Designing a minibinder for CheX

The target is the chemotaxis protein CheX from Hydrogenimonas.

Target sequence: MKRARLNELLQTAMMEVFSQTFGLELQPCEAPPAEDGYTAEIPFSDGRESFSAAVWVQKPILRRLANLLLFEEDPDEETLRDLTSELANFIVGHAKMAASDKNLPYSIETPRFSGIKPLEQSDRTLLYEFENQCVALQIKGLNG

Starting binder, 73 residues: MSREERRRELREELLEDILELAEEGGDADEHIIRILESVADYSEYMGLSVRFLEKVVKALKDFLEAVKEAEKQ

Backbone model:
């Protein structure tokens, strides 16, 4: 799959998951925050190449998801980490459904929580905000 | 029991509890129902973790119990 098409699928999936599934309207983010965020990585493949998507998300957004999905006001760290991993599932899985509609092969592997750290510098970052908190998706592929 | 079989059980249980929420609440929050239906759909497509699904199902059951308790008062 061409990288431009992959970026388009993932951008659409990210916006649609937040808007249609979580009821949260993301806005473009002007600059990445310096603060740490929760990170999870999910391997996936388009049938020819293997990629890794990294979700990076600030804690207040995860708290909002815990409230929406689990009815929890004050989730513990285990819950926040689990939600970060499942957020990666939601986004990349939504992109898989869109790829299936276009007869594109697409497979997803198990996501893994990978830490609480600053957003990595990358030209391949989809960066958005909700209520002054940021969420990002970064795609790490094989160099051709 | 396999993880896939357990996920199917949890998905079925989740869908039943969503239906109960829609019937019991009267004006149940359509937003919450839509979110939980999406979780059920994603569990089928991408194999959401059993542990996460168990948390979602438990949370919904506890919420339904709280709604029913509030209606008695």
């Amino acid at each position: 799959m061409k990288r431009a098409r992959l970026n388009e699928l993932l951008q659409t999936a990210m916006m649609e998951v937040f808007s249609q599934t979580f009821g949260l309207e993301l806005q473009p983010c002007e600059a990445p925050p310096a603060e740490d965020g929760y990170t999870a990585e999910i391997p996936f493949s388009d049938g020819r190449e293997s990629f890794s998507a990294a979700v990076w998300v600030q804690k207040p957004i995860l708290r909002r998801l815990a409230n929406l999905l689990l009815f929890e006001e004050d989730p513990d760290e285990e819950t926040l980490r689990d939600l970060t991993s499942e957020l990666a599932n939601f986004i990349v899985g939504h992109a898989k459904m869109a790829a299936s509609d276009k007869n594109l092969p697409y497979s997803i592997e198990t996501p893994r929580f990978s830490g609480i750290k600053p957003l990595e510098q990358s030209d391949r970052t989809l960066l958005y905000e909700f209520e002054n908190q940021c969420v990002a998706l970064q795609i790490k592929g094989l160099n051709g | 029991m396999s993880r896939e079989e357990r996920r199917r059980e949890l998905r079925e249980e989740l869908l039943e509890d969503i239906l109960e929420l829609a019937e019991e609440g009267g004006d149940a929050d359509e937003h919450i129902i839509r979110i939980l239906e999406s979780v059920a759909d994603y569990s089928e497509y991408m194999g959401l973790s059993v542990r996460f699904l168990e948390k979602v199902v438990k949370a919904l059951k506890d919420f339904l119990e709280a709604v029913k308790e509030a209606e008695k008062q």

Every structure and outcome here is computed rather than measured, with the effect of each replacement inferred from a model of the complex.

1. Would you expect S49→E to help this binder engage the target? No, predicted engagement seems unaffected. S49, in the loop between the binder's second and third helices, hydrogen-bonds to the target's E86. Glutamate bonds to the same residue through the backbone and rests against it, which may be why an acid is tolerated beside another acid. The starting binder remains the reference, the best design so far, on which the next replacement is made.

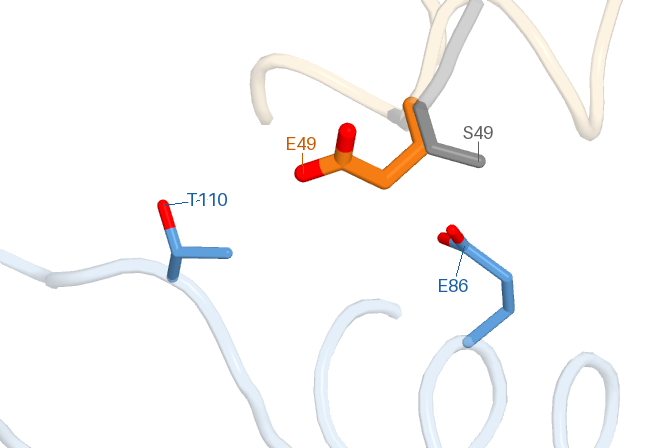
S49→E beside the target's E86 and T110, with the old side chain gray, the new one orange and target residues blue, as in all close-ups. The close-ups each come from a single predicted structure, whose polar contacts are dashed; the text goes by what most predictions agree on, which may be fewer bonds.

2. Does the I32→T variant still hold onto the target as well as before? Yes, and it is predicted to hold even better. Position 32, in the binder's second helix, lies against the target's loop residue F71 as either isoleucine or threonine. Nearby, the binder's I35 gains a contact with the target's F22. The helix may settle a little differently, but these contacts offer no firm explanation. This design becomes the reference.

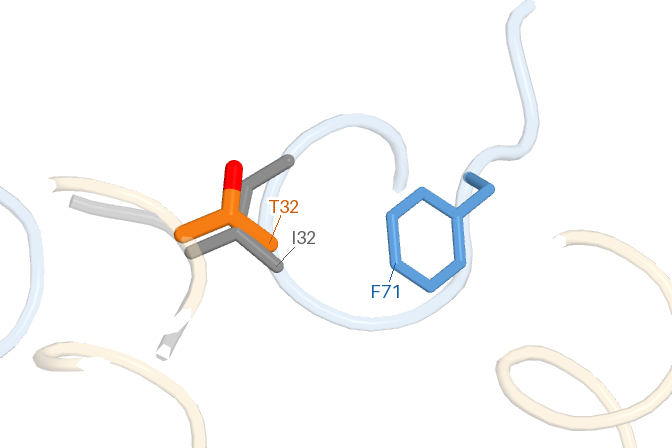
I32→T next to the target's F71.

3. How would you characterise the effect of T32→L/L36→M on binding? Neutral: predicted binding is essentially unaltered. L32 meets the target's F71 as threonine did. A turn along the helix, L36 only grazes the target's L69 and F71, and methionine adds an equally faint touch on L68. The binder's A59 gains the target's F71 while I35 loses F22, so the design seems to trade one nonpolar contact for another. The reference keeps T32 and L36.

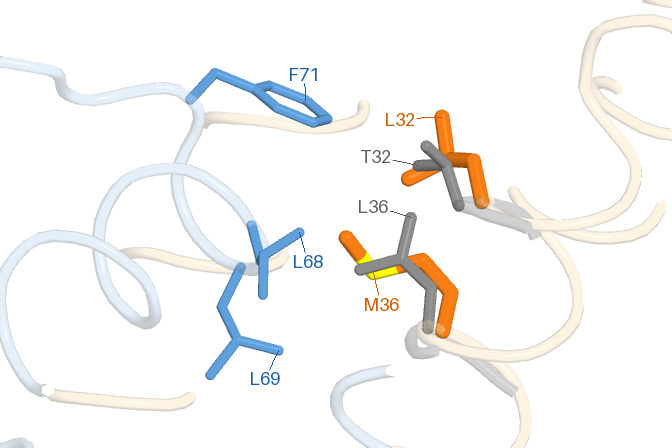
T32→L/L36→M with the target's L68, L69 and F71.

4. Would you expect M46→N/F52→S to loosen the binder's hold? Yes, the predicted hold loosens greatly, and the model cannot place the binder reliably. In the reference, the loop residue M46 covers the target's G93, and F52 in the third helix lies against the target's L83 and E86. Small polar side chains would probably leave both surfaces poorly covered, though the loss cannot be assigned to either replacement. Neither is kept.

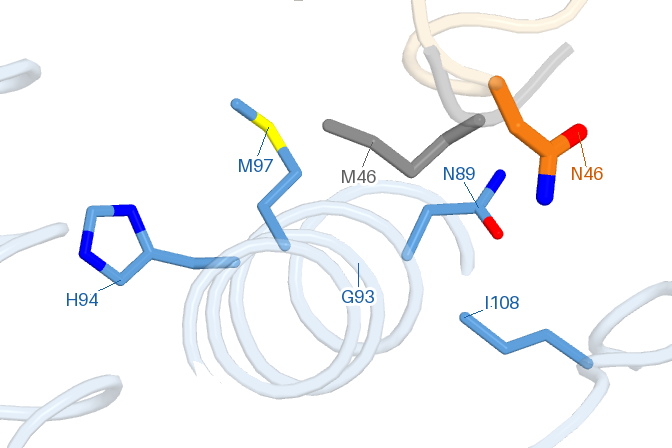
M46→N with the target's N89, G93, H94, M97 and I108.

5. Does L36→H render the binder less effective? Yes, it is predicted to bind less effectively. Where leucine brushes the target's L69 and F71, histidine presses against both and hydrogen-bonds to the backbone of L69. The binder's A59 also gains F71. However, I35 loses the target's F22 and V56 loses L70, so in this design the new bond may come at the expense of the fit elsewhere. The reference is unchanged.

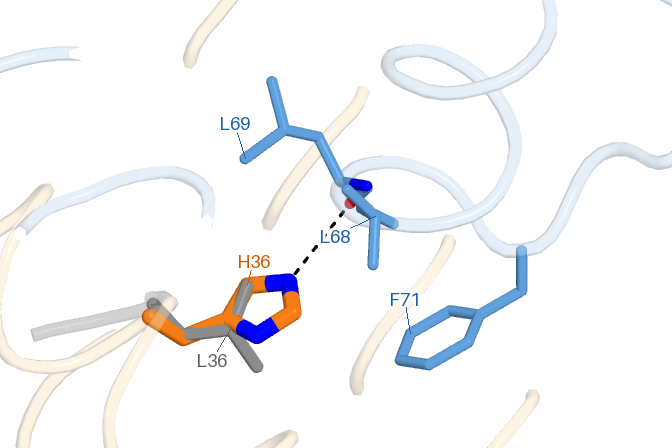
L36→H beside the target's L68, L69 and F71.

6. Would you expect H31→F/S38→D/Y45→W/A59→M to help the binder engage the target? No, it should hinder engagement severely, and no dependable complex emerges. In the reference's second helix, H31 touches the target's G23, S38 touches T21 and Y45 lies on M97, while A59 in the third helix meets the target's L70. Larger side chains could crowd these sites, and aspartate could bury a charge, but the four effects cannot be separated. The design is dropped.

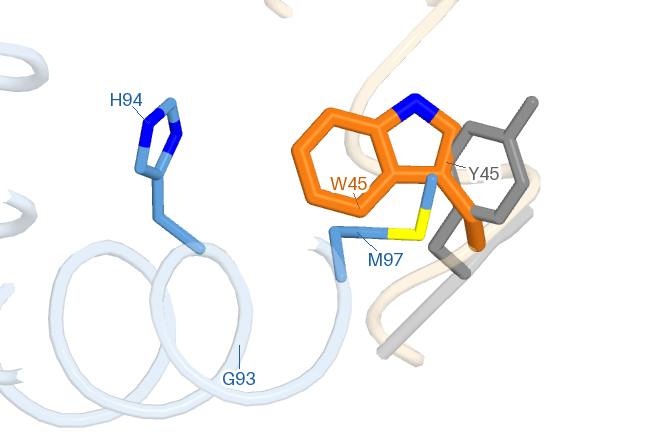
Y45→W with the target's G93, H94 and M97.

7. Does the I35→E/S49→D/R51→E/K55→I variant still hold on as well as before? No, it is predicted to hold far less well, and its position on the target is uncertain. I35 sits among the target's F22, L68 and L69, an oily setting for a charge. S49 bonds to the target's E86, and R51 and K55 in the third helix both form salt bridges with the target's D82. Removing positive charges and adding acids opposite this acidic patch plausibly causes repulsion, though no replacement is isolated. None is carried forward.

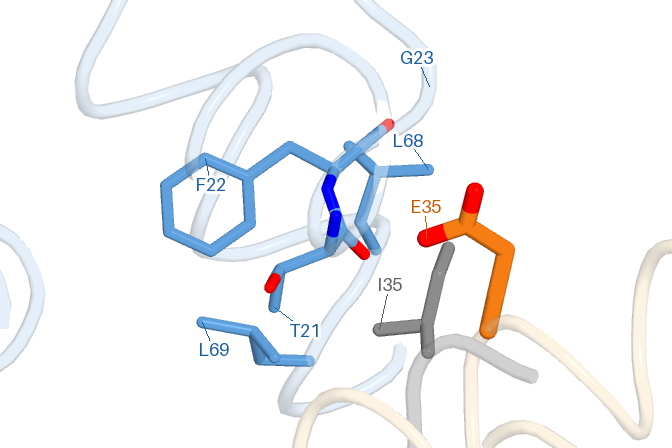
I35→E, with the variant laid onto the reference's pose, near the target's T21, F22, G23, L68 and L69.

8. How would you characterise the effect of I35→Y? Strongly unfavourable: predicted binding suffers greatly. Isoleucine fits against the target's F22, L68 and L69. Tyrosine keeps L69 and reaches T21, but gives up F22 and L68. The likely reading is that this recess has too little room for a long, rigid ring. The reference keeps I35.

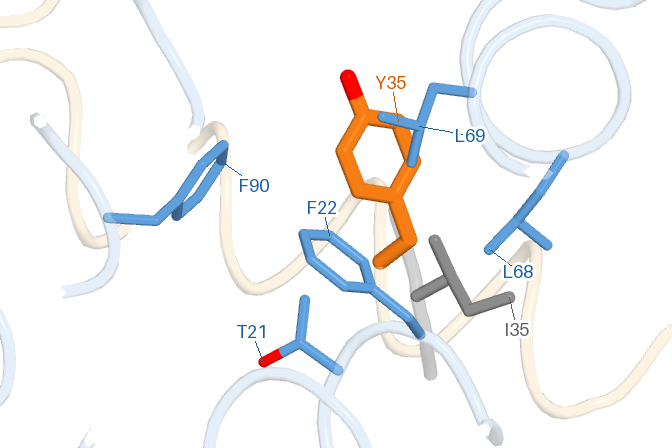
I35→Y among the target's T21, F22, L68, L69 and F90.

9. Would you expect Y42→F/L48→V/K55→Y/V56→A to loosen the hold? Yes, it loosens sharply in the prediction, which finds no trustworthy arrangement. The binder's Y42, in the second helix, lies on the target's F90 and M97 and hydrogen-bonds to H94, a bond that phenylalanine's side chain cannot make. Tyrosine at 55 removes the charge paired with the target's D82. L48, against the target's N89 and F90, and V56, against L70, both shrink. Any of these losses could contribute, and the reference stands.

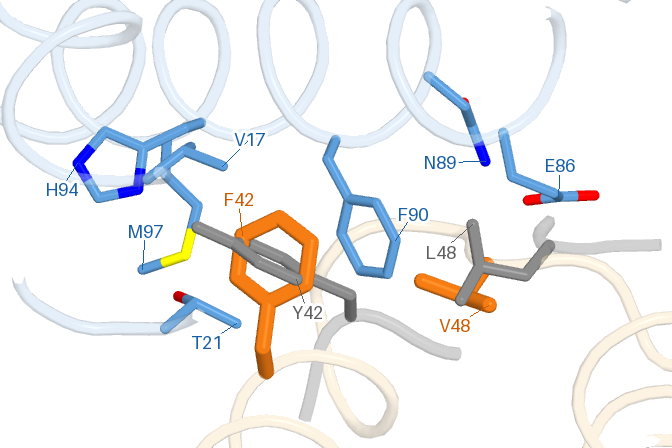
Y42→F/L48→V with the target's V17, T21, E86, N89, F90, H94 and M97.

10. Does I35→T/K55→R render the binder less effective? No, it is predicted to be more effective. Threonine is branched like isoleucine but smaller, and carries a hydroxyl. It keeps the target's L68 and L69, exchanges F22 for T21, and hydrogen-bonds to the backbone of T21. Arginine swaps lysine's salt bridge with the target's D82 for one with E72, hydrogen-bonds to T79, and lies along L70 and T79. The binder's L36 also settles against the target's F71. Both replacements seem to combine shape fit with polar bonding, so neither can take sole credit. Both enter the reference.

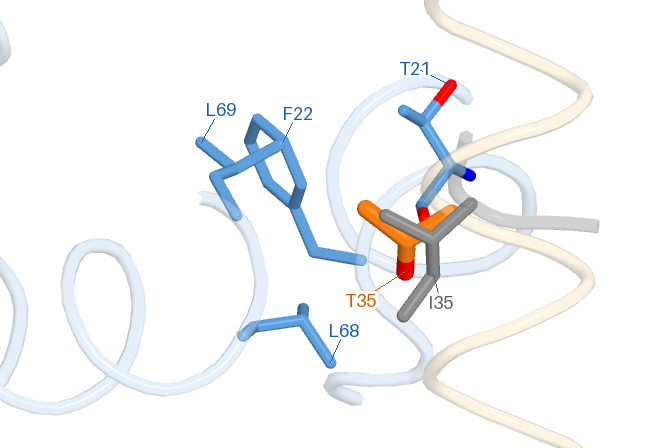
I35→T with the target's T21, F22, L68 and L69.

11. Would you expect S38→G to help the binder engage the target? No, engagement seems unaffected in the model. Serine, in the second helix, rests against the target's T21, whereas glycine hardly reaches it. That the side chain can go at no clear cost suggests serine contributes little here. The reference retains S38.

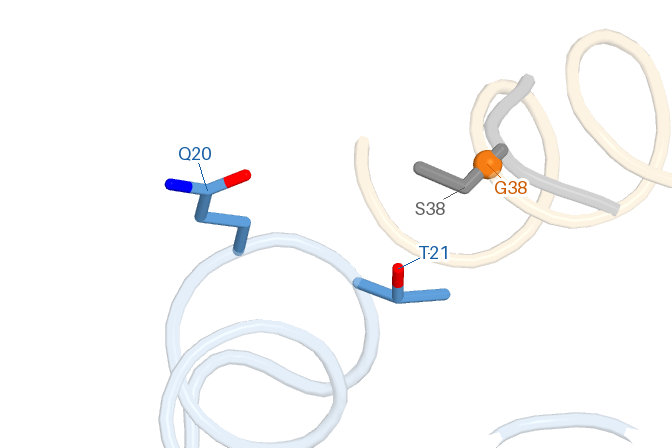
S38→G near the target's Q20 and T21.

12. Does the V56→Y variant still hold onto the target as well as before? No, its predicted hold is much weaker. In the reference, V56 in the third helix only skims the target's L69 and L70. Tyrosine makes fuller contact with both, but the binder's F52 loses the target's F90. The ring may act as a wedge that disturbs neighbouring packing, so more contact at one position need not mean a better fit. Valine stays.

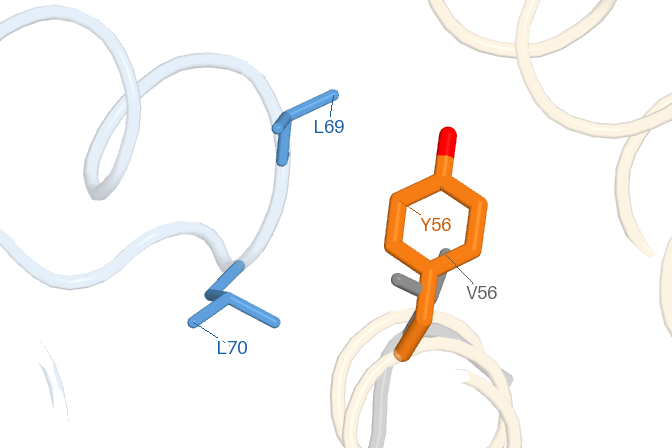
V56→Y against the target's L69 and L70.

13. How would you characterise the effect of L36→H, now that the reference carries T35 and R55? Favourable: predicted binding improves. Leucine here touches the target's F71. Histidine, as in design 5, contacts both L69 and F71 and hydrogen-bonds to the backbone of L69. This time the earlier losses do not appear, while the binder's Y42 gains contact with the target's H94 and A59 with F71. The two backgrounds differ only at 35 and 55, so one or both of those residues evidently change what histidine is worth, perhaps because the smaller T35 lets the helix accommodate it. H36 joins the reference.

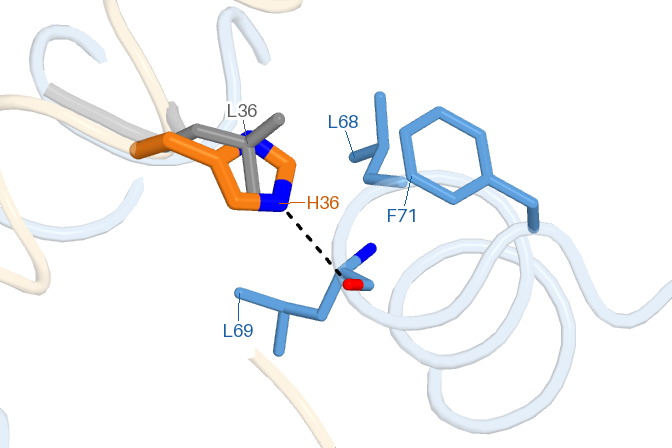
L36→H in the T35/R55 binder, with the target's L68, L69 and F71.

14. Would you expect E20→R/A22→Q/S38→M/L48→I to loosen the hold? No, the predicted hold tightens. Binder positions 20 and 22, in the first helix, make no lasting target contact before or after. S38 touches and hydrogen-bonds to the target's T21; methionine gives up the bond but spreads across V17, T21, F22 and F90. In the loop, L48 lies against the target's N89, whereas isoleucine only brushes E86, N89 and F90.

Elsewhere, the binder's H31 gains hydrogen bonds to the backbone of the target's Q20 and T21 and a contact with F22, while S49 loses its bond to E86, F52 loses F90 and A59 loses F71. Methionine filling a largely nonpolar hollow is an attractive explanation, but it is not tested alone. All four replacements pass into the reference.

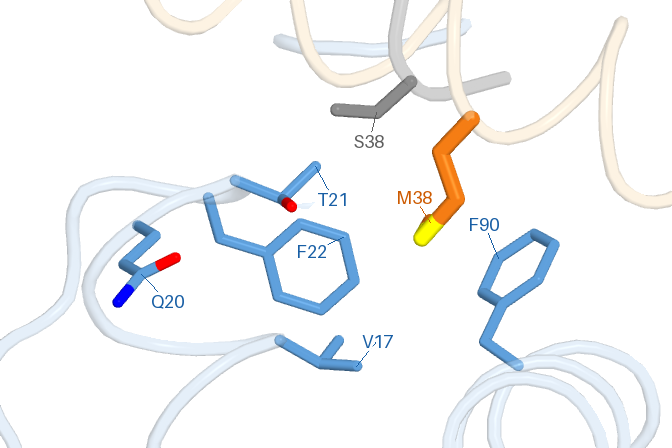
S38→M with the target's V17, Q20, T21, F22 and F90.

15. Does T35→L/Y42→R/R55→I/F63→V render the binder less effective? Yes, it is predicted to be far less effective, with no credible docking position. Leucine cannot make T35's side-chain bond to the backbone of the target's T21. Arginine replaces Y42's ring, which spans the target's F90, G93, H94 and M97, with a flexible, charged chain. Isoleucine cannot reproduce R55's bonds to the target's E72 and T79, and valine has less reach than F63, which meets the target's F71 from the third helix. Their shares of the loss are unknown, and the design is discarded.

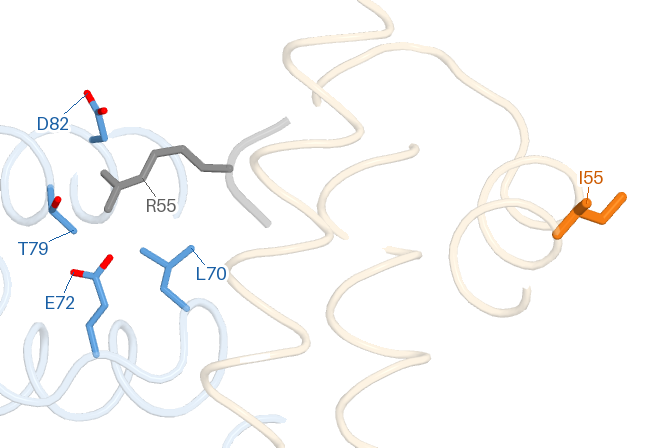
R55→I, with the variant laid onto the reference's pose, near the target's L70, E72, T79 and D82.

16. Would you expect D29→L/G47→A to help the binder engage the target? No, it should hinder engagement badly, and the model settles on no reliable complex. Both are binder loop positions: D29 has no persistent target contact, and G47 just grazes the target's N89. Contacts therefore explain little. Aspartate often stabilises the start of a helix, and glycine allows turns that alanine resists, so either replacement might disturb the binder's own shape. Neither is kept.

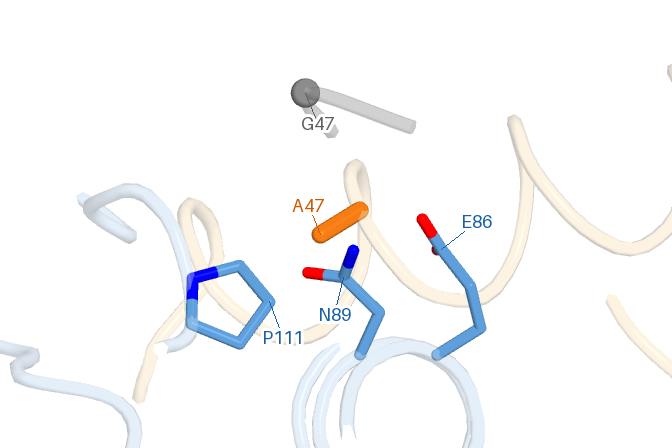
G47→A, with the variant laid onto the reference's pose, near the target's E86, N89 and P111.

17. Does the G47→A/K68→E variant still hold on as well as before? No, it is predicted to hold on much less well. Alanine loses glycine's faint touch on the target's N89, and binder position 68, in the third helix, has no stable target contact as lysine or glutamate. The binder's S49 regains its bond to the target's E86, while Y42 loses G93. These shifts hardly account for so large a drop. G47→A is shared with design 16, which casts suspicion on the loop's geometry, although it is never tested alone. The reference is unchanged.

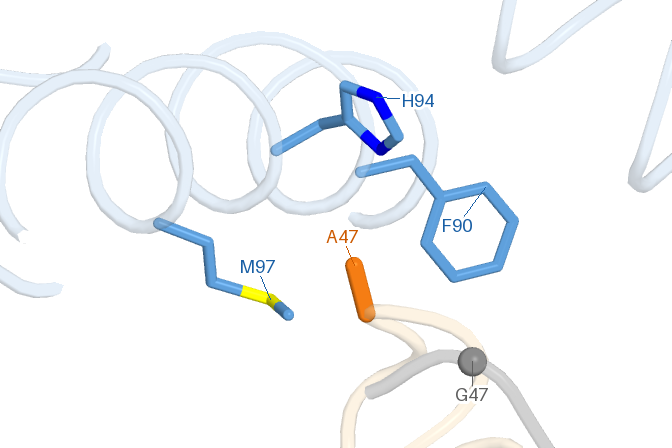
G47→A, with the old binder laid onto the new pose, shown with the target's F90, H94 and M97.

The best design overall is design 14, which carries E20→R/A22→Q/I32→T/I35→T/L36→H/S38→M/L48→I/K55→R. It is predicted to bind far better than the starting binder, and its interface is modelled with confidence.

Final sequence: MSREERRRELREELLEDILRLQEEGGDADEHTIRTHEMVADYSEYMGISVRFLERVVKALKDFLEAVKEAEKQ

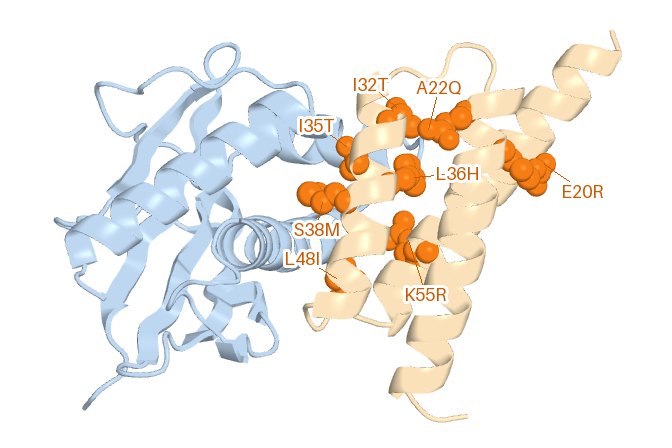
The whole final complex, with the target pale blue, the binder pale orange and the side chains that differ from the start as orange spheres.

What does CheX want from a binder? The predictions favour nonpolar packing edged with hydrogen bonds to the target's backbone. In the binder's second helix, H31, R34 and T35 bond to the stretch from the target's Q20 to G23. H36 bonds to the backbone of the target's L69, but helps only in the background with T35 and R55. The best design covers the target's F90 with M38, V39 and the aromatic Y42, which also bonds to H94, while Y45 lies on M97 and M46 on N89 and G93.

From the third helix, the predictions favour positive side chains facing the target's acids, with R51 at E78 and D82 and R55 at E72. They also favour nonpolar cover: the binder's F52 on the target's L69 and L83, A59 on L70, and L60 and F63, together with the second helix's T32, around F71.

The clearest things to avoid are bulky rings at binder positions 35 and 56, where tyrosine alone sharply weakens predicted binding. Evidence from combined replacements also argues, less directly, against removing the positive charges at 51 and 55, stripping the large side chains from 42, 46 and 52, or replacing the loop glycine at 47.